# Editing a nanobody against a ubiquitin-like domain

Let's begin with an isoleucine. It sits in a loop of our target, a ubiquitin-like domain-containing protein from Percomorphaceae, and offers a hydrophobic foothold just beyond a highly charged helix.

Here is the target: MAVQLKVNGPRGEEKIIDLCDDEEQMKRITVLHLKKKIEHELRIIHDIRMVFRTQTLEESSLLSSYGIKHMSTIQTLLMLPGGHR

And here is our starting nanobody: QVQLVESGGALVQPGGSLRLSCAASGFTPSILVVRWYRQAPGKEREWVAGILLTGGITSYEDSVKGRFTISRDDARNTVYLQMNSLKPEDTAVYYCAADARRDPRTGSFYVYWGQGTQVTVSS

Predicted starting complex, target first:
Amino acid sequence: MAVQLKVNGPRGEEKIIDLCDDEEQMKRITVLHLKKKIEHELRIIHDIRMVFRTQTLEESSLLSSYGIKHMSTIQTLLMLPGGHR
Amino acid sequence: QVQLVESGGALVQPGGSLRLSCAASGFTPSILVVRWYRQAPGKEREWVAGILLTGGITSYEDSVKGRFTISRDDARNTVYLQMNSLKPEDTAVYYCAADARRDPRTGSFYVYWGQGTQVTVSS
């Protein structure tokens, strides 16, 4: 029922975060919401980008559009000056 | 509803200094993090500096380390960005953003943005 994610922080932190209570709630969660939750859980001040499998996550998109589900692993990377790409 | 207002942007010569302010007004729930961003014309917004208000931990983008200092004045609900040794590449609109916990029951967060203040460093 509850949805959790595995998160690898940009300095090698590893943490399981509680995202929401069920998968219906997860369908309404944006990438930006997840980004803020990760930043607060890992105490990240620097700007980051998030990657699932091979895809960099776009902030306005829904998590469900990437196939993210319970115990999916999210990688985080520090955002370089001038943005990525 | 939190409102953020940046101020202090100006035209300054290279090597000069400015202090930007990010003042919060309205109902101010637990603001957890304040970040400064900047955006030069034709470029993507980039993070500059930030402060975790629960502990005062600060972090800076590499190109501004040693030149920029972020600080806070809790009595005025204001975060400052002191910018020294300014360079033409620091020219941008500077924005502050605050992460706030809006609903402690669900752990929801909101991000509030200011309107921006123009900094121009010109020889």
């Amino acid at each position: 029922m509850a949805v959790q994610l595995k998160v690898n922080g940009p300095r090698g932190e590893e943490k399981i975060i509680d995202l929401c209570d069920d998968e219906e709630q997860m369908k309404r969660i944006t990438v930006l919401h997840l980004k803020k939750k990760i930043e607060h859980e890992l105490r990240i001040i620097h700007d980051i980008r998030m990657v699932f499998r091979t895809q960099t996550l776009e902030e306005s998109s829904l998590l469900s559009s990437y196939g993210i589900k319970h115990m999916s692993t999210i990688q985080t990377l520090l955002m370089l000056p001038g943005g990525h790409r | 509803q939190v409102q953020l207002v940046e101020s202090g942007g100006a035209l300054v010569q290279p090597g000069g200094s400015l202090r930007l302010s990010c003042a919060a007004s309205g109902f101010t729930p637990s603001i957890l993090v304040v970040r400064w961003y900047r955006q030069a014309p034709g470029k993507e917004r980039e993070w500059v500096a930030g402060i975790l208000l629960t502990g005062g931990i600060t972090s800076y983008e590499d190109s501004v380390k040693g030149r920029f200092t972020i600080s806070r004045d809790d009595a005025r609900n204001t975060v400052y960005l002191q910018m020294n040794s300014l360079k033409p590449e620091d020219t941008a609109v500077y924005y502050c953003a605050a992460d706030a916990r809006r609903d402690p029951r669900t752990g929801s967060f909101y991000v509030y943005w200011g309107q921006g203040t123009q900094v121009t460093v010109s020889s």

Numbering is sequential along each chain, with no antibody scheme applied. Every structure and binding effect we discuss is a prediction, and none has been measured.

That isoleucine is target I45. The binder gathers W47, L52, I57 and S59 around it, while binder R35 and W47 hydrogen-bond to its backbone. Over on the helix, the binder's CDR3 meets target K36. We compare each variant with the parent sequence, meaning the best design so far. All edits are in the binder, and target residues are labelled as such.

## D99L/V111D

Both CDR3 residues rest against target K36. D99 forms a salt bridge with it, but also lies near the like charge of target E39.

Predicted affinity increases, and both edits enter the parent sequence. D111 takes over the salt bridge, while L99 lies against target K36, E39 and H40. Elsewhere, R35 gains contact with target I45, and T54 hydrogen-bonds to target R43. Moving the charge plausibly preserves the attraction while freeing position 99 for packing, though we cannot credit either edit alone.

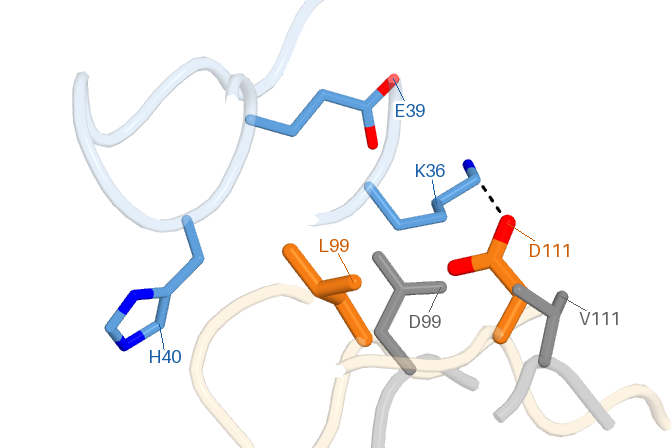
D99L/V111D beside target K36, E39 and H40, with old side chains gray, new ones orange and target residues blue. Throughout, dashed lines are the polar contacts of just the one model drawn; a bond that most other predictions lack is treated as absent in the text.

## R35L/S108Q

R35, in CDR1, sits near the like charge of target K36, pairs with target E39 and hydrogen-bonds to the backbone of target I44 and I45. S108, in CDR3, just grazes target H33.

This variant comes out far behind in the prediction, so we keep the parent sequence. No reliable binding geometry emerges. Leucine cannot make arginine's polar contacts, which is a likely cause, although S108Q may contribute.

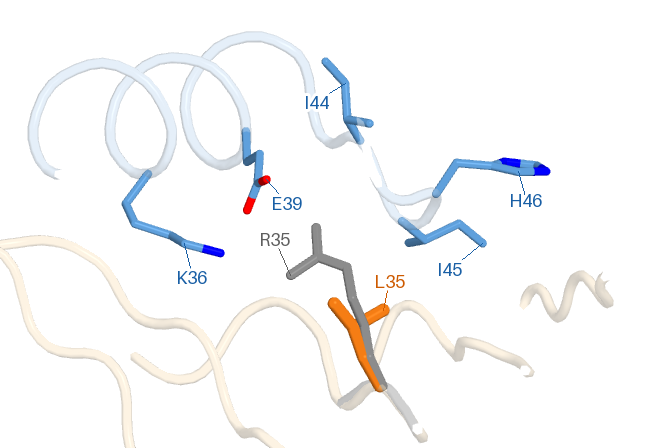
R35L overlaid on the parent pose, with target K36, E39, I44, I45 and H46.

## R35Y/T54Q

Now tyrosine replaces the arginine linking the target's helix and loop, and glutamine replaces the CDR2 threonine that hydrogen-bonds to target R43.

Predicted affinity decreases sharply, and neither edit stays. The binder's placement is too uncertain for us to read contacts. Tyrosine can donate a hydrogen bond, but it is uncharged and probably a poor match for arginine's shape. The glutamine's share is unknown.

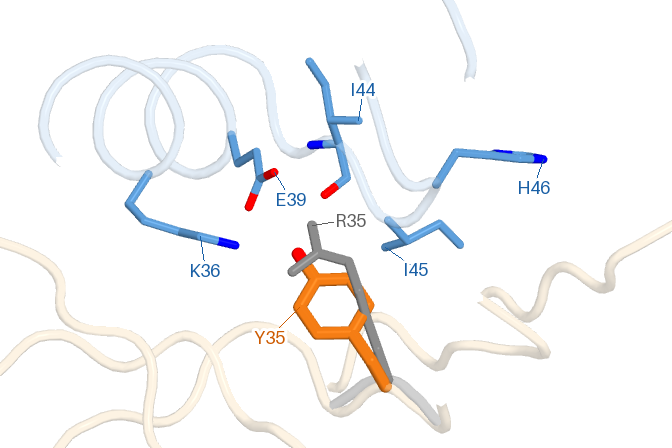
R35Y superimposed on the parent pose, near target K36, E39, I44, I45 and H46.

## L32D

L32, in CDR1, leans on target H40. Aspartate brings a smaller, negative side chain.

The modelled interface deteriorates, and we retain leucine. D32 only brushes target R43, and L52 loses contact with target I45, although S59 picks up target H46. In this setting, the edit seems to surrender packing without earning a salt bridge.

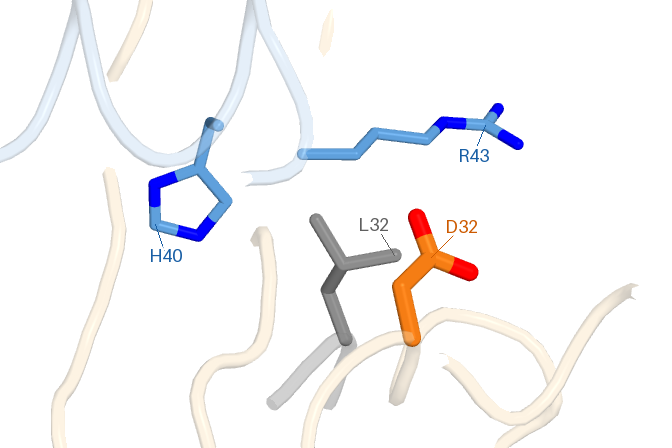
L32D with target H40 and R43.

## T58W/D111Y

T58, in CDR2, has only glancing contact with target I45, while D111 holds the salt bridge to target K36. Both become large aromatics.

The pair falls far behind in the prediction and is dropped. With no dependable pose, we can only suggest causes: the missing negative charge, crowding by tryptophan, or both.

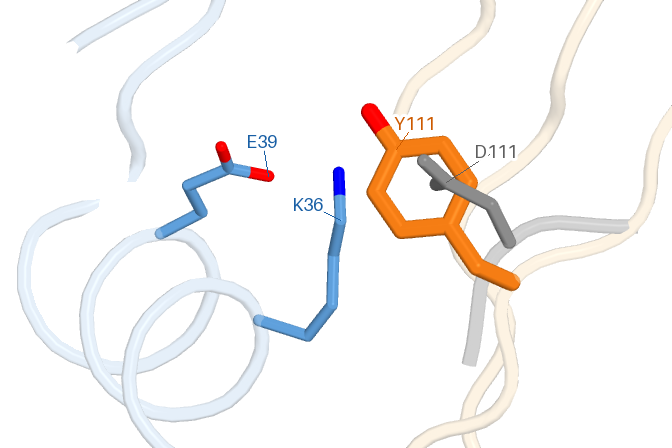
D111Y placed on the parent pose, beside target K36 and E39.

## V33I

V33, in CDR1, sits against target I45. Isoleucine keeps its branching and adds one carbon.

The modelled interface improves, and I33 is carried forward. It reaches both target R43 and I45, even as L52 loses contact with the latter. The extra carbon probably fills space between the target's isoleucine and the hydrocarbon stem of its arginine.

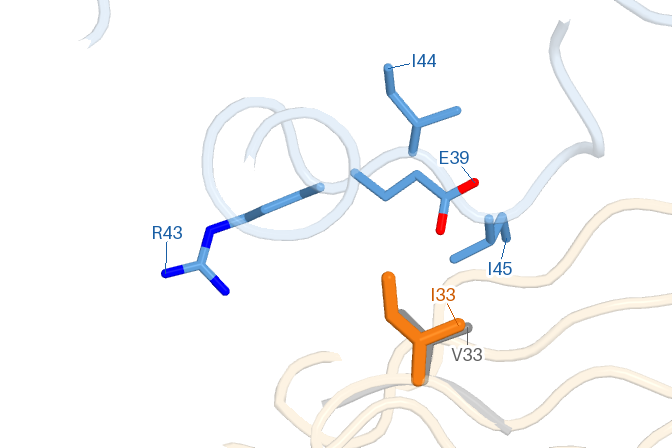
V33I among target E39, R43, I44 and I45.

## I57Y/G107Q

In the current parent sequence, I57 of CDR2 merely skims target I45, and G107 of CDR3 has no consistent partner.

This variant comes out ahead in the prediction, so we adopt both edits. Y57 rests on target I45 and hydrogen-bonds to target R11, while Q107 lightly touches target H33 and K37. S59 gains packing and a hydrogen bond with target H46, and T54 loses its bond to target R43. Tyrosine's ring and polar tip seem suited to this mixed surface, but its effect is not isolated.

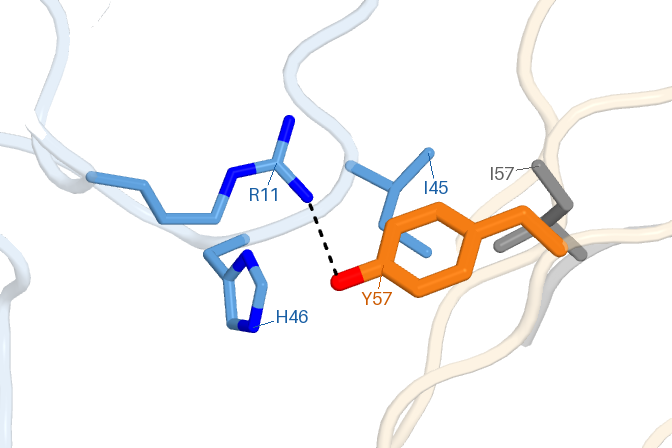
I57Y with target R11, I45 and H46.

## L52I/S108R

L52, in CDR2, lies along target R43, and S108 is at the fringe of target H33. We shift a branch point and add a positive charge.

The modelled interface deteriorates markedly, and the parent sequence stands. I52 contacts target R43 and I45, while R108 still only grazes target H33. These contacts don't explain the loss, though an added cation may be unwelcome near a lysine-rich helix.

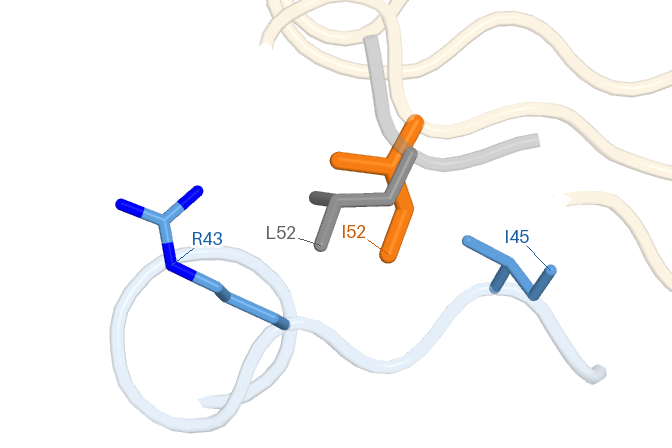
L52I beside target R43 and I45.

## S108V/D111N

Valine replaces the serine at the edge of target H33, and a neutral amide replaces the aspartate paired with target K36.

We see a large decrease in predicted affinity and keep neither edit. N111 still touches target K36, but without a salt bridge, and V108 has no stable contact. Framework Y37 gains contact with target D47, and binder E46 bonds to the backbone of target G82. Because asparagine is close to aspartate in size, lost charge is the leading suspect, though valine may share the blame.

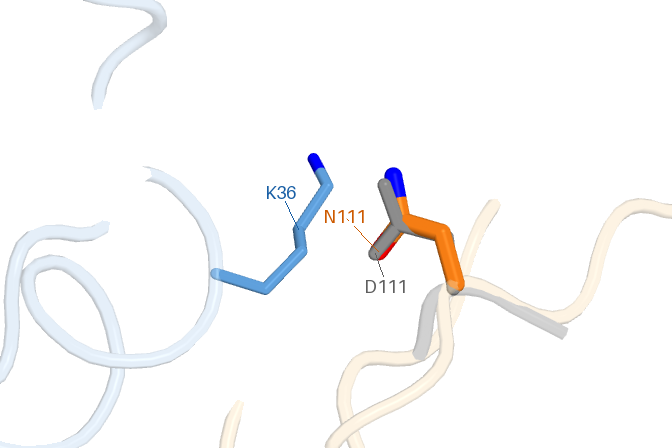
D111N next to target K36.

## L52F/Y57T

Within CDR2, L52 contacts target R43, and Y57 spans target R11 and I45. One position gains a ring as the other loses one.

The variant lands far behind in the prediction and is set aside. The complex has no trustworthy arrangement. Phenylalanine may crowd the loop, and threonine is probably too short to replace tyrosine's contacts.

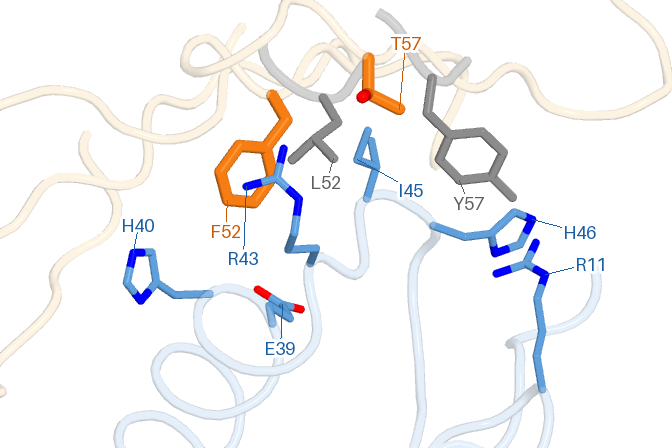
L52F/Y57T with target R11, E39, H40, R43, I45 and H46.

## G50W/F109A

G50, in CDR2, is just within reach of target I45. F109, in CDR3, covers target K36, K37 and H40.

Predicted affinity decreases steeply, leaving the parent sequence unchanged. The binder cannot be placed with confidence. Tryptophan may not fit where glycine sits, and alanine would strip packing from the helix, but we cannot separate these effects.

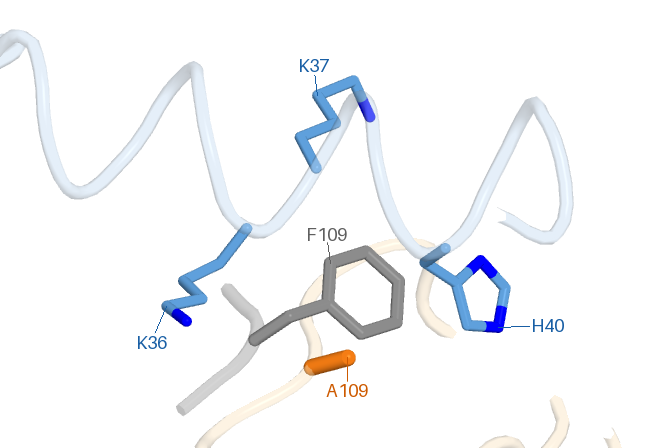
F109A mapped onto the parent pose, with target K36, K37 and H40.

## I33Y/T58V

I33 nestles against target R43 and I45, and T58 skirts the latter. The first grows a ring, and the second trades its hydroxyl for a methyl.

Here the modelled interface deteriorates severely, and both edits are discarded. No clear pose remains. Since valine resembles threonine in shape, crowding by tyrosine is the more natural, though unproven, explanation.

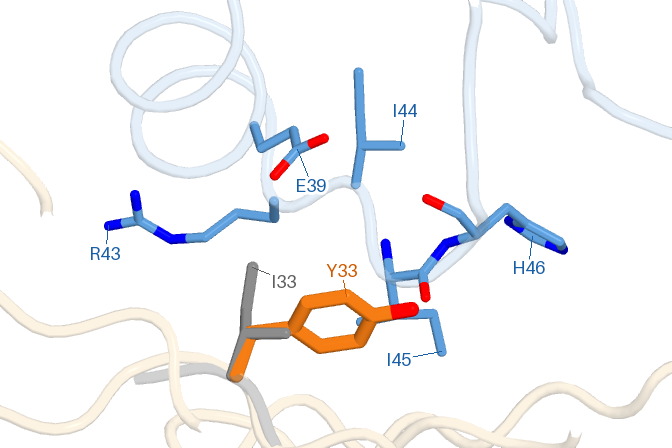
I33Y overlaid on the parent pose, among target E39, R43, I44, I45 and H46.

## L52I

This time the leucine beside target R43 becomes isoleucine with no accompanying edit.

The variant comes out behind in the prediction, so L52 remains. I52 touches target R43 and I45, but S59 loses its packing against target H46. Branching nearer the backbone may disturb neighbouring contacts. The loss is smaller than with L52I/S108R, which suggests that R108 does harm of its own in that pair.

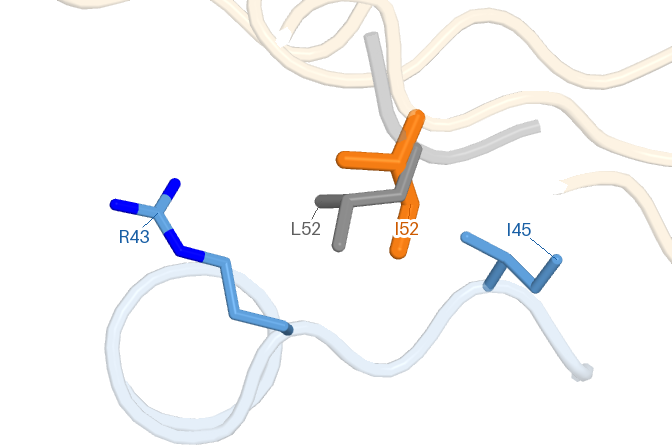
L52I with target R43 and I45.

## R35N

Asparagine, short and polar, replaces the arginine that engages target E39 and the backbone of target I44 and I45.

Predicted affinity decreases greatly, and we stay with arginine. There is no reliable pose to inspect, but this single edit ties the loss to position 35. Polarity alone appears insufficient without arginine's length or charge.

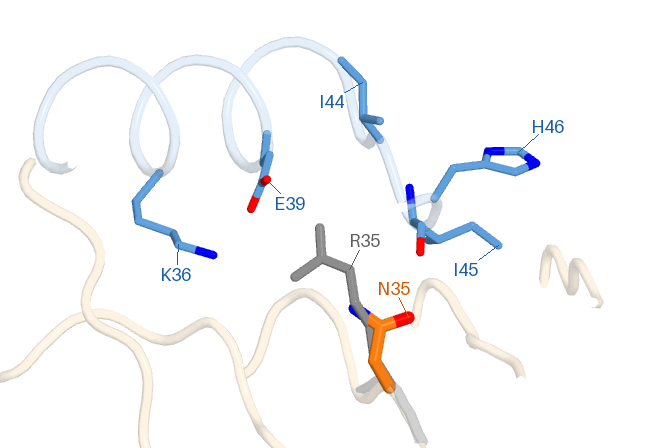
R35N superimposed on the parent pose, with target K36, E39, I44, I45 and H46.

## I33N

We return to the isoleucine against target R43 and I45 and make it polar.

The variant comes out about level in the prediction, and the parent sequence keeps I33. N33 retains contact with target I45, L52 regains it, and T54 again bonds to target R43. Meanwhile, R35 loses its salt bridge and backbone hydrogen bonds. The gains may offset the losses, which cautions us that those particular bonds may not be the whole of arginine's value.

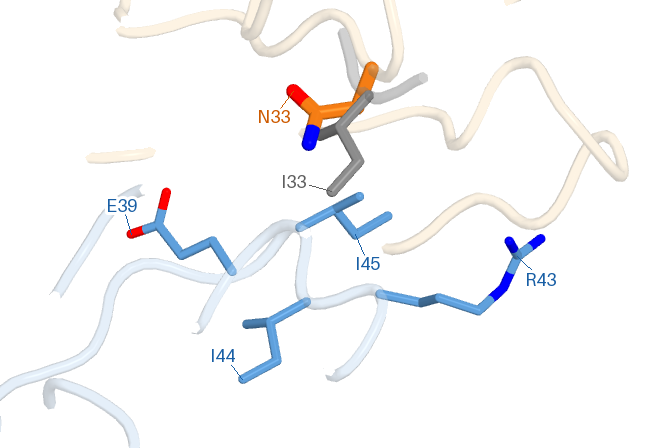
I33N among target E39, R43, I44 and I45.

## P29S/L32D

Both positions are in CDR1. P29 has no lasting target contact, while L32 now rests against target H40 and R43.

Predicted affinity increases, and both edits go forward. D32 forms a salt bridge with target R43, S29 has no steady partner, and F109 loses contact with target K36 and K37. Recall that L32D alone comes out behind in an earlier background. Removing proline may let the loop position the aspartate, or the intervening edits may have prepared the site.

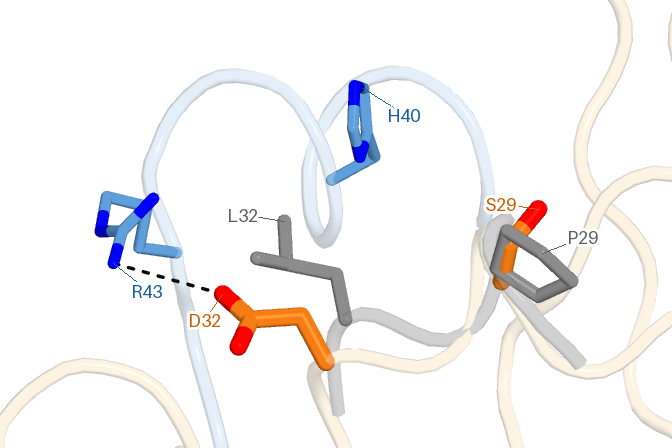
P29S/L32D with target H40 and R43.

## R35M/T58W

Methionine replaces the arginine reaching target E39, I44 and I45, and tryptophan replaces the threonine bordering target I45.

The prediction puts this variant far behind, and neither edit is kept. Its binding geometry is unresolved. Methionine offers length without charge or hydrogen-bond donors, which is probably insufficient, although T58W also appears in an earlier large loss.

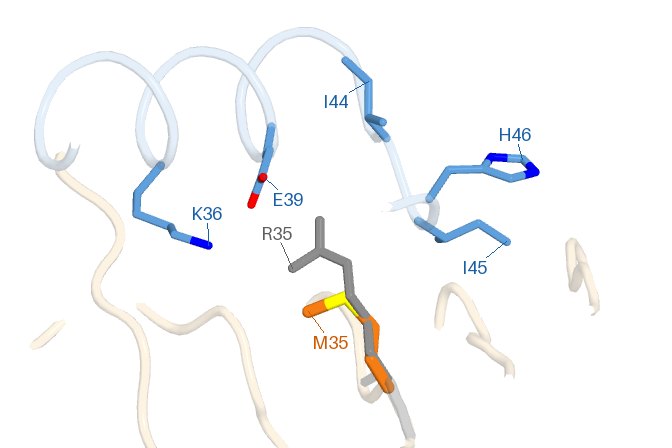
R35M placed on the parent pose, near target K36, E39, I44, I45 and H46.

## P29S/L32D/V33I/I57Y/D99L/G107Q/V111D

Together, these retained edits give our best design. It comes out far ahead of the start in the prediction, with a confidently modelled interface.

Here is its sequence: QVQLVESGGALVQPGGSLRLSCAASGFTSSIDIVRWYRQAPGKEREWVAGILLTGGYTSYEDSVKGRFTISRDDARNTVYLQMNSLKPEDTAVYYCAALARRDPRTQSFYDYWGQGTQVTVSS

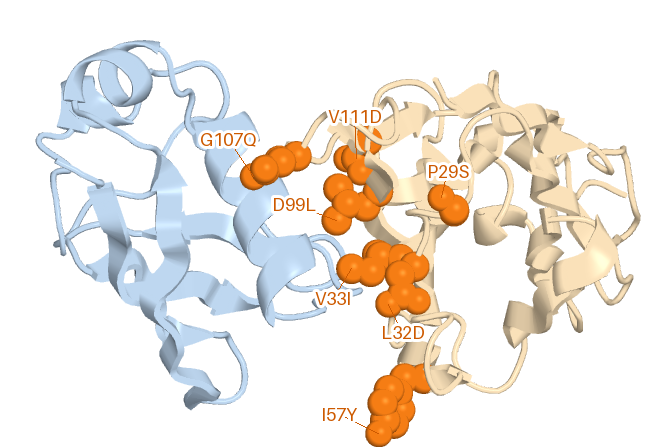
The whole final complex, with the target pale blue, the binder pale orange and side chains that differ from the start as orange spheres.

So what does this target want? At the centre, the predictions favour arginine at binder position 35, reaching target E39 and the loop backbone. Around target I45, they favour a medium-sized residue at 33, with isoleucine ahead of valine and asparagine tolerated. W47 and S59 also hold this loop, and E61 touches target P81, though none of these is tested by an edit. Leucine is preferred to isoleucine at 52. Y57 arrives in a favourable pair, but is not among the final design's main contacts.

Along the helix, the predictions favour hydrophobic L99 and F109, with aspartate at 111 facing target K36. Another aspartate at 32 suits target R43, apparently only when its surroundings allow a salt bridge.

They argue against replacing R35 and, less directly because the evidence comes from paired edits, against neutralising D111, placing arginine at 108, or putting large aromatics at 33, 50, 52 or 58.